The target is a bacterial thioredoxin domain-containing protein: MNPVHTESNSMHLRNKFSLMLFYRDDNRESQAMRIVINEAVQQFELQKIISIEEVEFDRENELCLRYKIYGFPTLLVFVNQELVEKYYGQIQKNDIEKILHELIHN

The starting antibody Fv, numbered sequentially along each chain: VH: EVQLVESGAEVKKPGSSVKVSCMASGGDFDNRIFSWVRQAPGQGLEWMGGIGIASGKTNYAQKFQGRVTITADASTSTVYMELSSLRSEDTAVYYCARSGIILTDGGLSLVPDVWGQGTTVTVSS VL: QSALTQPASLSGSPGQSITISCSGSSSDVVAGQSISWYQQHPGKAPKLIIYDDSKRASGVSDRLSGSKSGTTASLTISGLQAEDEADYYCSSALNSKSYVFGGGTKLTVL

Backbone model:
Amino acid sequence: MNPVHTESNSMHLRNKFSLMLFYRDDNRESQAMRIVINEAVQQFELQKIISIEEVEFDRENELCLRYKIYGFPTLLVFVNQELVEKYYGQIQKNDIEKILHELIHN
Amino acid sequence: EVQLVESGAEVKKPGSSVKVSCMASGGDFDNRIFSWVRQAPGQGLEWMGGIGIASGKTNYAQKFQGRVTITADASTSTVYMELSSLRSEDTAVYYCARSGIILTDGGLSLVPDVWGQGTTVTVSS
Amino acid sequence: QSALTQPASLSGSPGQSITISCSGSSSDVVAGQSISWYQQHPGKAPKLIIYDDSKRASGVSDRLSGSKSGTTASLTISGLQAEDEADYYCSSALNSKSYVFGGGTKLTVL
């Protein structure tokens, strides 16, 4: 079991923004999305305000059950620990960067 | 309101080093990129290098590679630029700047949008 | 030598329009990058006036406008006034986290 959502660790108020990516290692689209998200956060120095949680998709995974995740990749966007957006399937670098911009300017 | 306050003017001898500080207040420090830009008397702006605070990674202009070192201290919200082996042509005003993160048609981009008051460094020979 | 080329000086009369050019040495420096413009009055730090080619920074007069075509970016100042007398610099990112400035244009209002 991956301890992939450590914001449940009671310190969520310090991570104003969170991205949760449901992925599979054997899925090309999932891997492309993981790379783009992590590279963008690093490129723009956002590591300390945006948390990235990577959750391996499994129908028995408790986070998949909680958020009703039926496929991969799936991206969830949280603001102040509240789910505000859900994106099904691969989204492109442009869309990811727009999401990041919206987060840091709201 | 974000403000960048730089250290005071310096007079240096050729061959020595200078270290200029830039303290940020009133805004985000930890998730920003800072640059140093200099301007010799009567000349234009010249980007020297920059630092990403979250990663600690630096980038330097080729002209200054090997002579410039940029560091940061997050506990004091301060960025430093050290220039070694000073020559008379290093006489200039040295500015620090913080980059804003903007959305362009091509995605996210960076633009230096907040500037310090400048630090005059005079290298007398 | 900067990768961005500007005329060293320009002059204009009050009320006129003037355009400052910024040309890249290669298409990737201007055409593929967001261009910013800075105004610098004597003894002052540079001030961002235009970003993303044509967007005015907060508080900047609508007499100042930016545009880009091909490998050339332009700053136009209409209704020229005495306070427009300053040095002007274009700027571009060369790659992630590095920047270049044009050589600067000294604008004189006669």

All structures and outcomes here come from computed predictions, not from measurements of binding.

## Design 1

Heavy Gly52, in CDR-H2, only grazes target Glu45. What happens with the larger side chain of G52L?

Result: Predicted affinity decreases sharply, and no reliable pose emerges. Leucine probably needs more room than this spot offers.

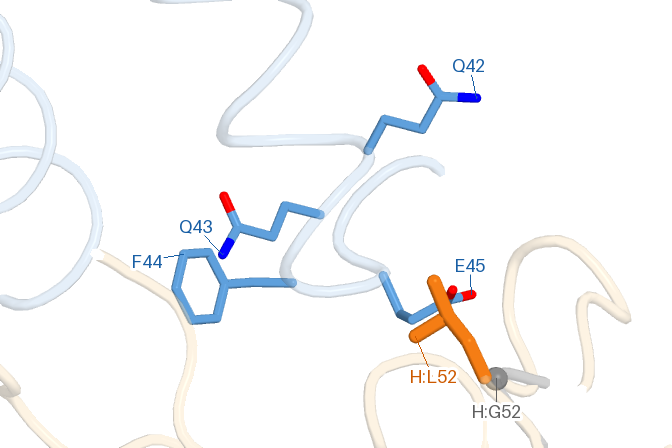
Heavy G52L near target Gln42, Gln43, Phe44 and Glu45, with the old side chain gray, the new orange and the target blue. These views use one predicted model apiece and draw its polar contacts as dashes; some don't hold up in repeat predictions, and the text doesn't count them.

## Design 2

Light Ser96, in CDR-L3, brushes target Gln43. How does removing its hydroxyl with S96A fare?

Result: It ranks far lower, with no dependable pose. So faint an original contact does not explain the drop.

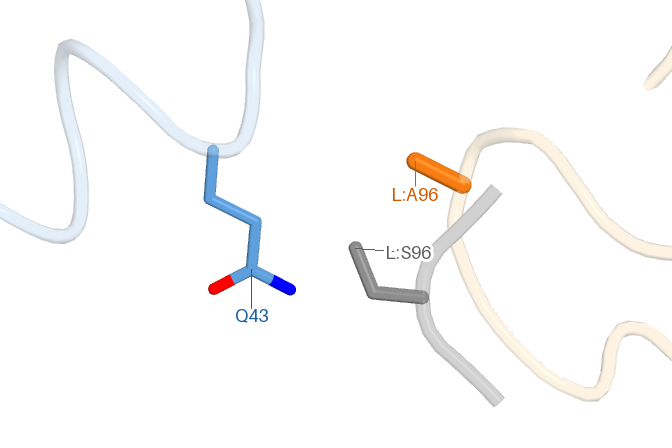
Light S96A beside target Gln43.

## Design 3

Heavy Ser55, in CDR-H2, hydrogen-bonds to target Glu45 through both backbone and side chain. What does S55G do?

Result: There is a large decrease in predicted affinity, and the pose becomes uncertain. Glycine offers the carboxylate no hydroxyl and may also loosen the loop.

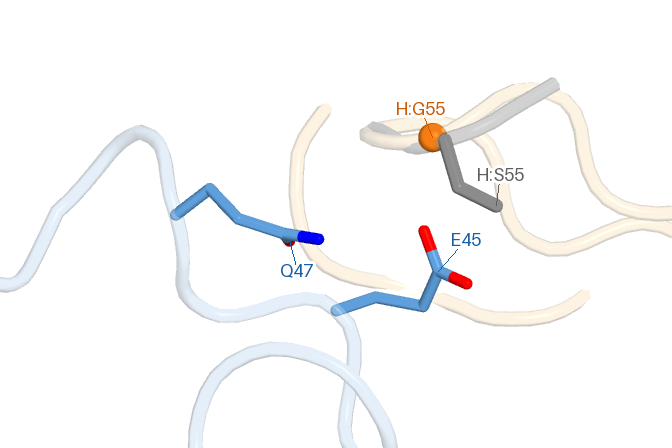
Heavy S55G near target Glu45 and Gln47.

## Design 4

In CDR-H3, heavy Ile101 rests against target Ile104 and makes a backbone hydrogen bond to target His105. What follows from I101S?

Result: The design ranks much lower and cannot be placed with confidence. Small, polar serine likely forfeits the hydrophobic contact with this target helix.

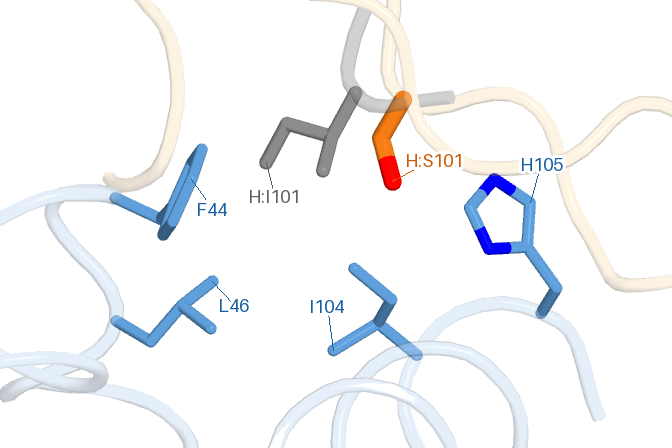
Heavy I101S near target Phe44, Leu46, Ile104 and His105.

## Design 5

Heavy Ile53 skims target Glu45, which heavy Ser55 hydrogen-bonds. In CDR-H3, heavy Leu103 lies against target Lys98 and His101, while heavy Leu108 meets target Phe44, Glu97 and His101. How does heavy I53H/S55Y/L103T/L108H compare?

Result: Predicted affinity decreases steeply, without a credible pose. Both the hydrogen bonding and the leucine packing may suffer, but no single change can be blamed.

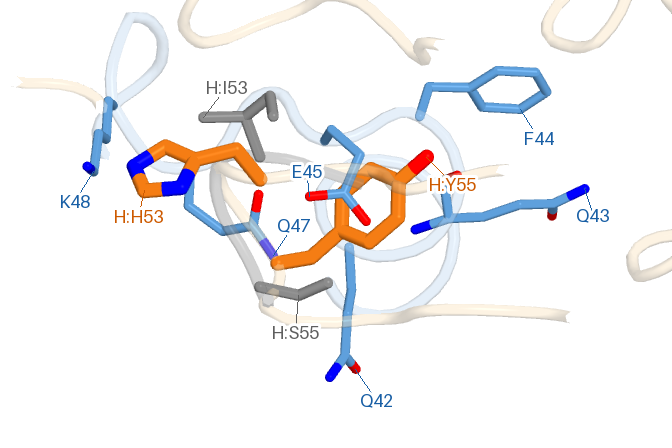
Heavy S55Y and I53H near target Gln42 through Glu45, Gln47 and Lys48.

## Design 6

Light Ser96 still has just its faint contact with target Gln43. What about S96P?

Result: Predicted affinity increases, and this becomes the working design. Light Pro96 nestles against target Gln43 and Phe44, and the pose shifts. Heavy Asp28 now meets target Leu13, heavy Arg32 hydrogen-bonds to the backbone of target Ser8, and heavy Arg98 to target Asn9. Heavy Ile101 loses its bond to target His105.

Alanine also lacks the hydroxyl, so the benefit likely comes from proline's ring, which adds nonpolar surface and restrains the loop.

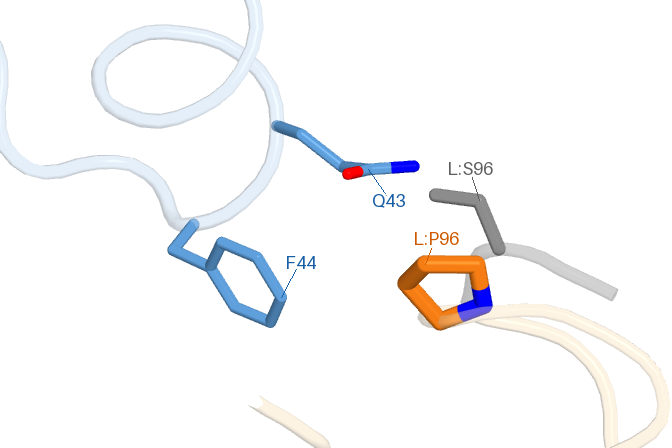
Light S96P beside target Gln43 and Phe44, with the old binder laid onto the new pose.

## Design 7

Heavy Gly100, in CDR-H3, has no consistent target contact. Does G100A make a difference?

Result: The ranking is essentially unchanged, so the change is not kept. The new methyl just reaches target Val4, while heavy Arg98 loses its bond to target Asn9. Neither contact seems to count for much.

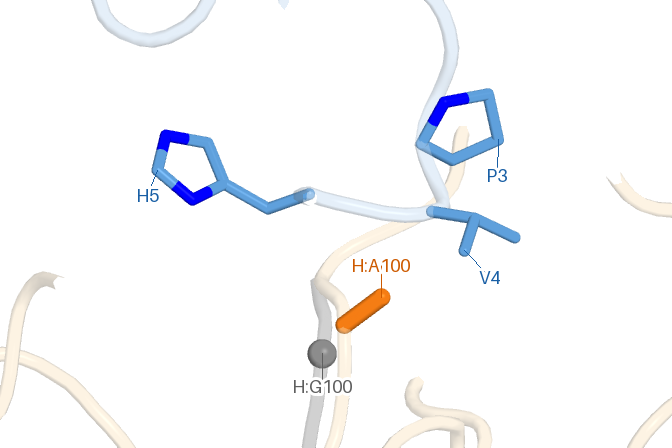
Heavy G100A near target Pro3, Val4 and His5.

## Design 8

Heavy Phe34 in CDR-H1, Lys57 in CDR-H2 and Gly100 make no lasting target contacts, while heavy Leu110 in CDR-H3 leans on target Phe44. What comes of heavy F34Y/K57N/G100A/L110T?

Result: It ranks higher, and all four changes enter the working design. Heavy Thr110 still meets target Phe44, perhaps through its methyl group, and the other three stay out of steady contact. The bonds from heavy Arg32 and Arg98 to target Ser8 and Asn9 disappear. These contacts do not explain the gain, and no one change can take the credit.

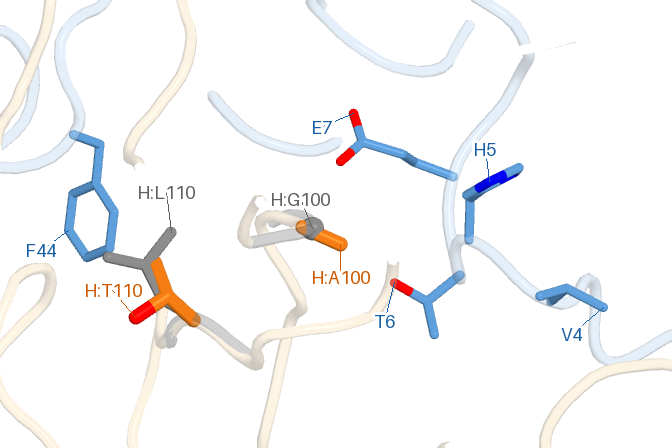
Heavy L110T and G100A with target Val4 through Glu7 and Phe44.

## Design 9

Heavy Leu108 sits against target Phe44, Glu97, Leu100 and His101, with a backbone hydrogen bond to Glu97. Heavy Thr110 also touches target Phe44, heavy Gly56 grazes target Glu45, and light framework Tyr51 has no regular contact. How does heavy G56T/L108R/T110S with light Y51G fare?

Result: The design ranks far lower, and its pose is unresolved. Putting charged arginine against a largely hydrophobic patch is a plausible cause, though the other changes may contribute.

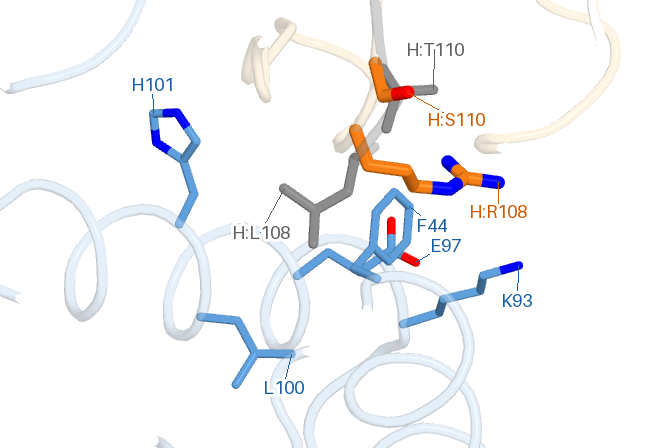
Heavy L108R and T110S near target Phe44, Lys93, Glu97, Leu100 and His101.

## Design 10

Heavy Asp113, in CDR-H3, makes no stable contact with the target. What is the effect of D113Y?

Result: Predicted affinity holds about level, and the working design stands. The tyrosine hydrogen-bonds to target Asn2 and lies against target Val4. These contacts may be worth little because chain ends are often mobile.

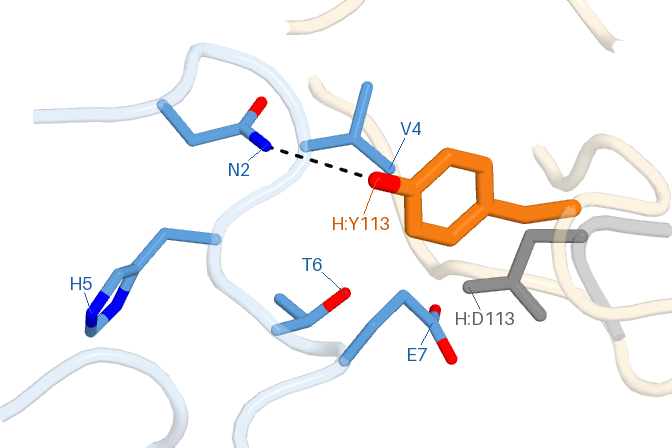
Heavy D113Y near target Asn2 and Val4 through Glu7.

## Design 11

Heavy Gly52 remains at the very edge of target Glu45. How does G52V, shorter than leucine, compare?

Result: A large decrease in predicted affinity follows. The valine presses on target Glu45 and the pose moves. Heavy Asn57 gains packing and a hydrogen bond with that glutamate, and heavy Ala54 reaches target Ile49. However, heavy Ile33 and Ala54 both lose Glu45, including Ala54's backbone bond. The added bulk appears to displace a better arrangement.

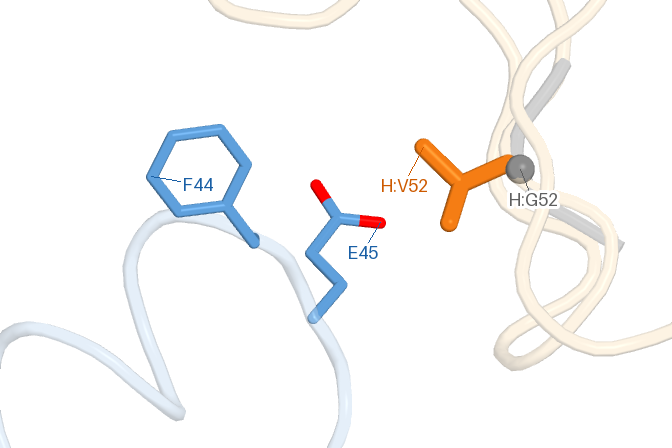
Heavy G52V beside target Phe44 and Glu45, with the old binder laid onto the new pose.

## Design 12

Heavy Asp30, in CDR-H1, lies against target Lys48. What happens when D30N removes its charge?

Result: The design ranks about the same and is set aside. Asparagine keeps the contact, suggesting that the negative charge matters little here.

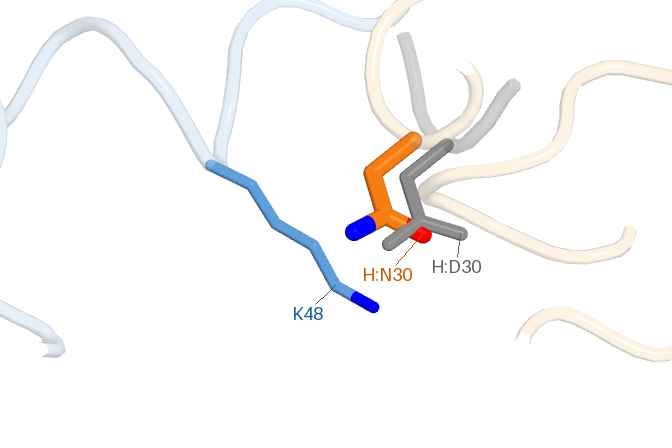
Heavy D30N beside target Lys48.

## Design 13

Heavy Leu108 touches target Phe44, Leu100, His101 and the acidic Glu97. How does the positive charge of L108K fare?

Result: It ranks much lower, with no trustworthy pose. Any attraction to the glutamate probably cannot repay burying a charge and losing leucine's branched shape.

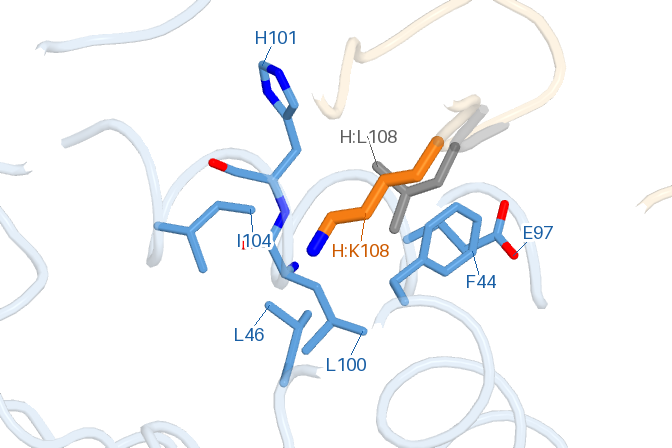
Heavy L108K near target Phe44, Leu46, Glu97, Leu100, His101 and Ile104.

## Design 14

At heavy Gly52, which scarcely meets target Glu45, G52A adds only a methyl. What does that do?

Result: Predicted affinity decreases greatly. The alanine contacts target Glu45, but the pose shifts, and that glutamate loses its packing with heavy Ile33 and its bonds to the heavy Ala54 and Ser55 backbone. Together with leucine and valine, this suggests the site needs glycine's small size or backbone freedom.

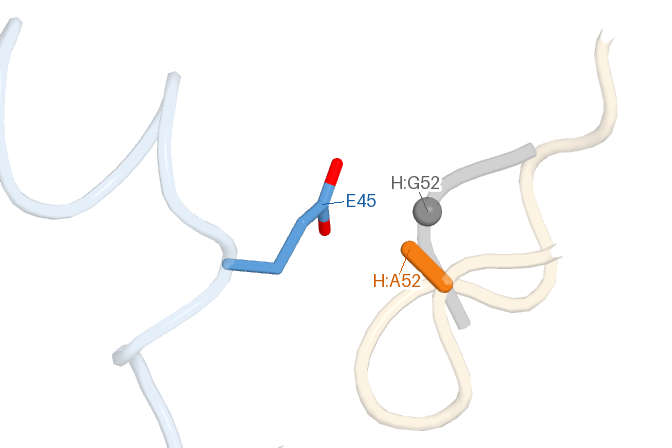
Heavy G52A beside target Glu45.

## Design 15

Heavy L108G removes the side chain lying against target Phe44, Glu97, Leu100 and His101. How does the design respond?

Result: It ranks far lower and finds no convincing pose. Glycine adds no charge, so this and the lysine result together point to a need for leucine's hydrophobic packing.

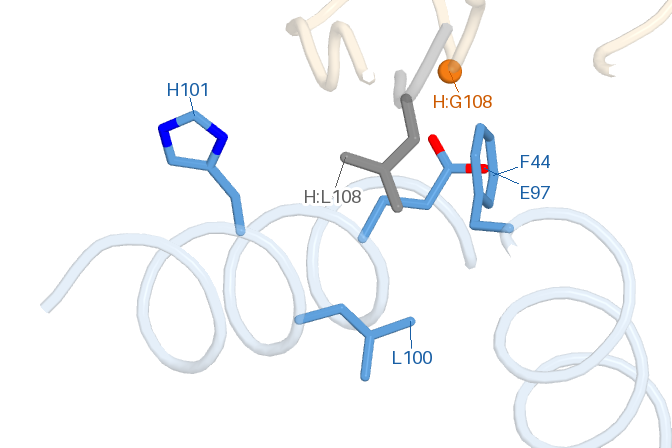
Heavy L108G near target Phe44, Glu97, Leu100 and His101.

## What the predictions favor

The best overall is design 8, carrying light S96P and heavy F34Y/K57N/G100A/L110T. It ranks far higher than the start, with a moderately confident predicted interface.

Its sequence: VH: EVQLVESGAEVKKPGSSVKVSCMASGGDFDNRIYSWVRQAPGQGLEWMGGIGIASGNTNYAQKFQGRVTITADASTSTVYMELSSLRSEDTAVYYCARSAIILTDGGLSTVPDVWGQGTTVTVSS VL: QSALTQPASLSGSPGQSITISCSGSSSDVVAGQSISWYQQHPGKAPKLIIYDDSKRASGVSDRLSGSKSGTTASLTISGLQAEDEADYYCSSALNPKSYVFGGGTKLTVL

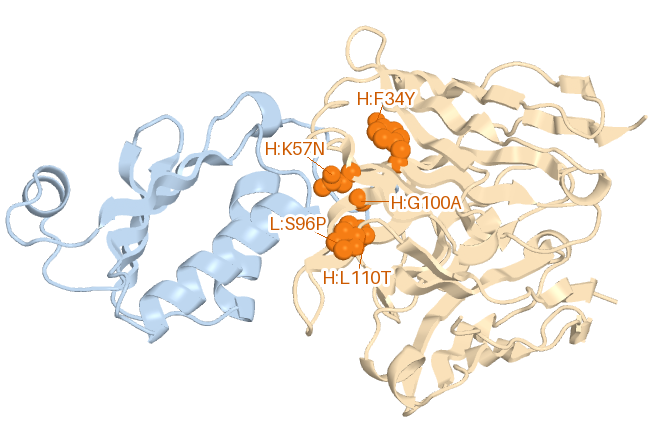
The final complex, with the target pale blue, the binder pale orange and side chains that differ from the start as orange spheres.

The predictions favor nonpolar side chains against the target's helices: heavy Ile101 on Phe44 and Ile104, heavy Leu108 on Phe44, Glu97, Leu100 and His101, and light Pro96 on Gln43 and Phe44. Heavy Leu103 adds packing on target Lys98 and His101, though it is never changed alone. Threonine is tolerated at heavy 110.

Target Glu45, in a loop, favors close polar partners: the heavy Ala54 and Ser55 backbone, the Ser55 hydroxyl and a salt bridge from light Lys97, with heavy Ile33 packed alongside.

The predictions argue against adding a side chain at heavy 52, removing the one at heavy 55, serine at heavy 101, lysine or glycine at heavy 108, and alanine at light 96. Extra contacts with the target's N-terminus bring no clear predicted gain.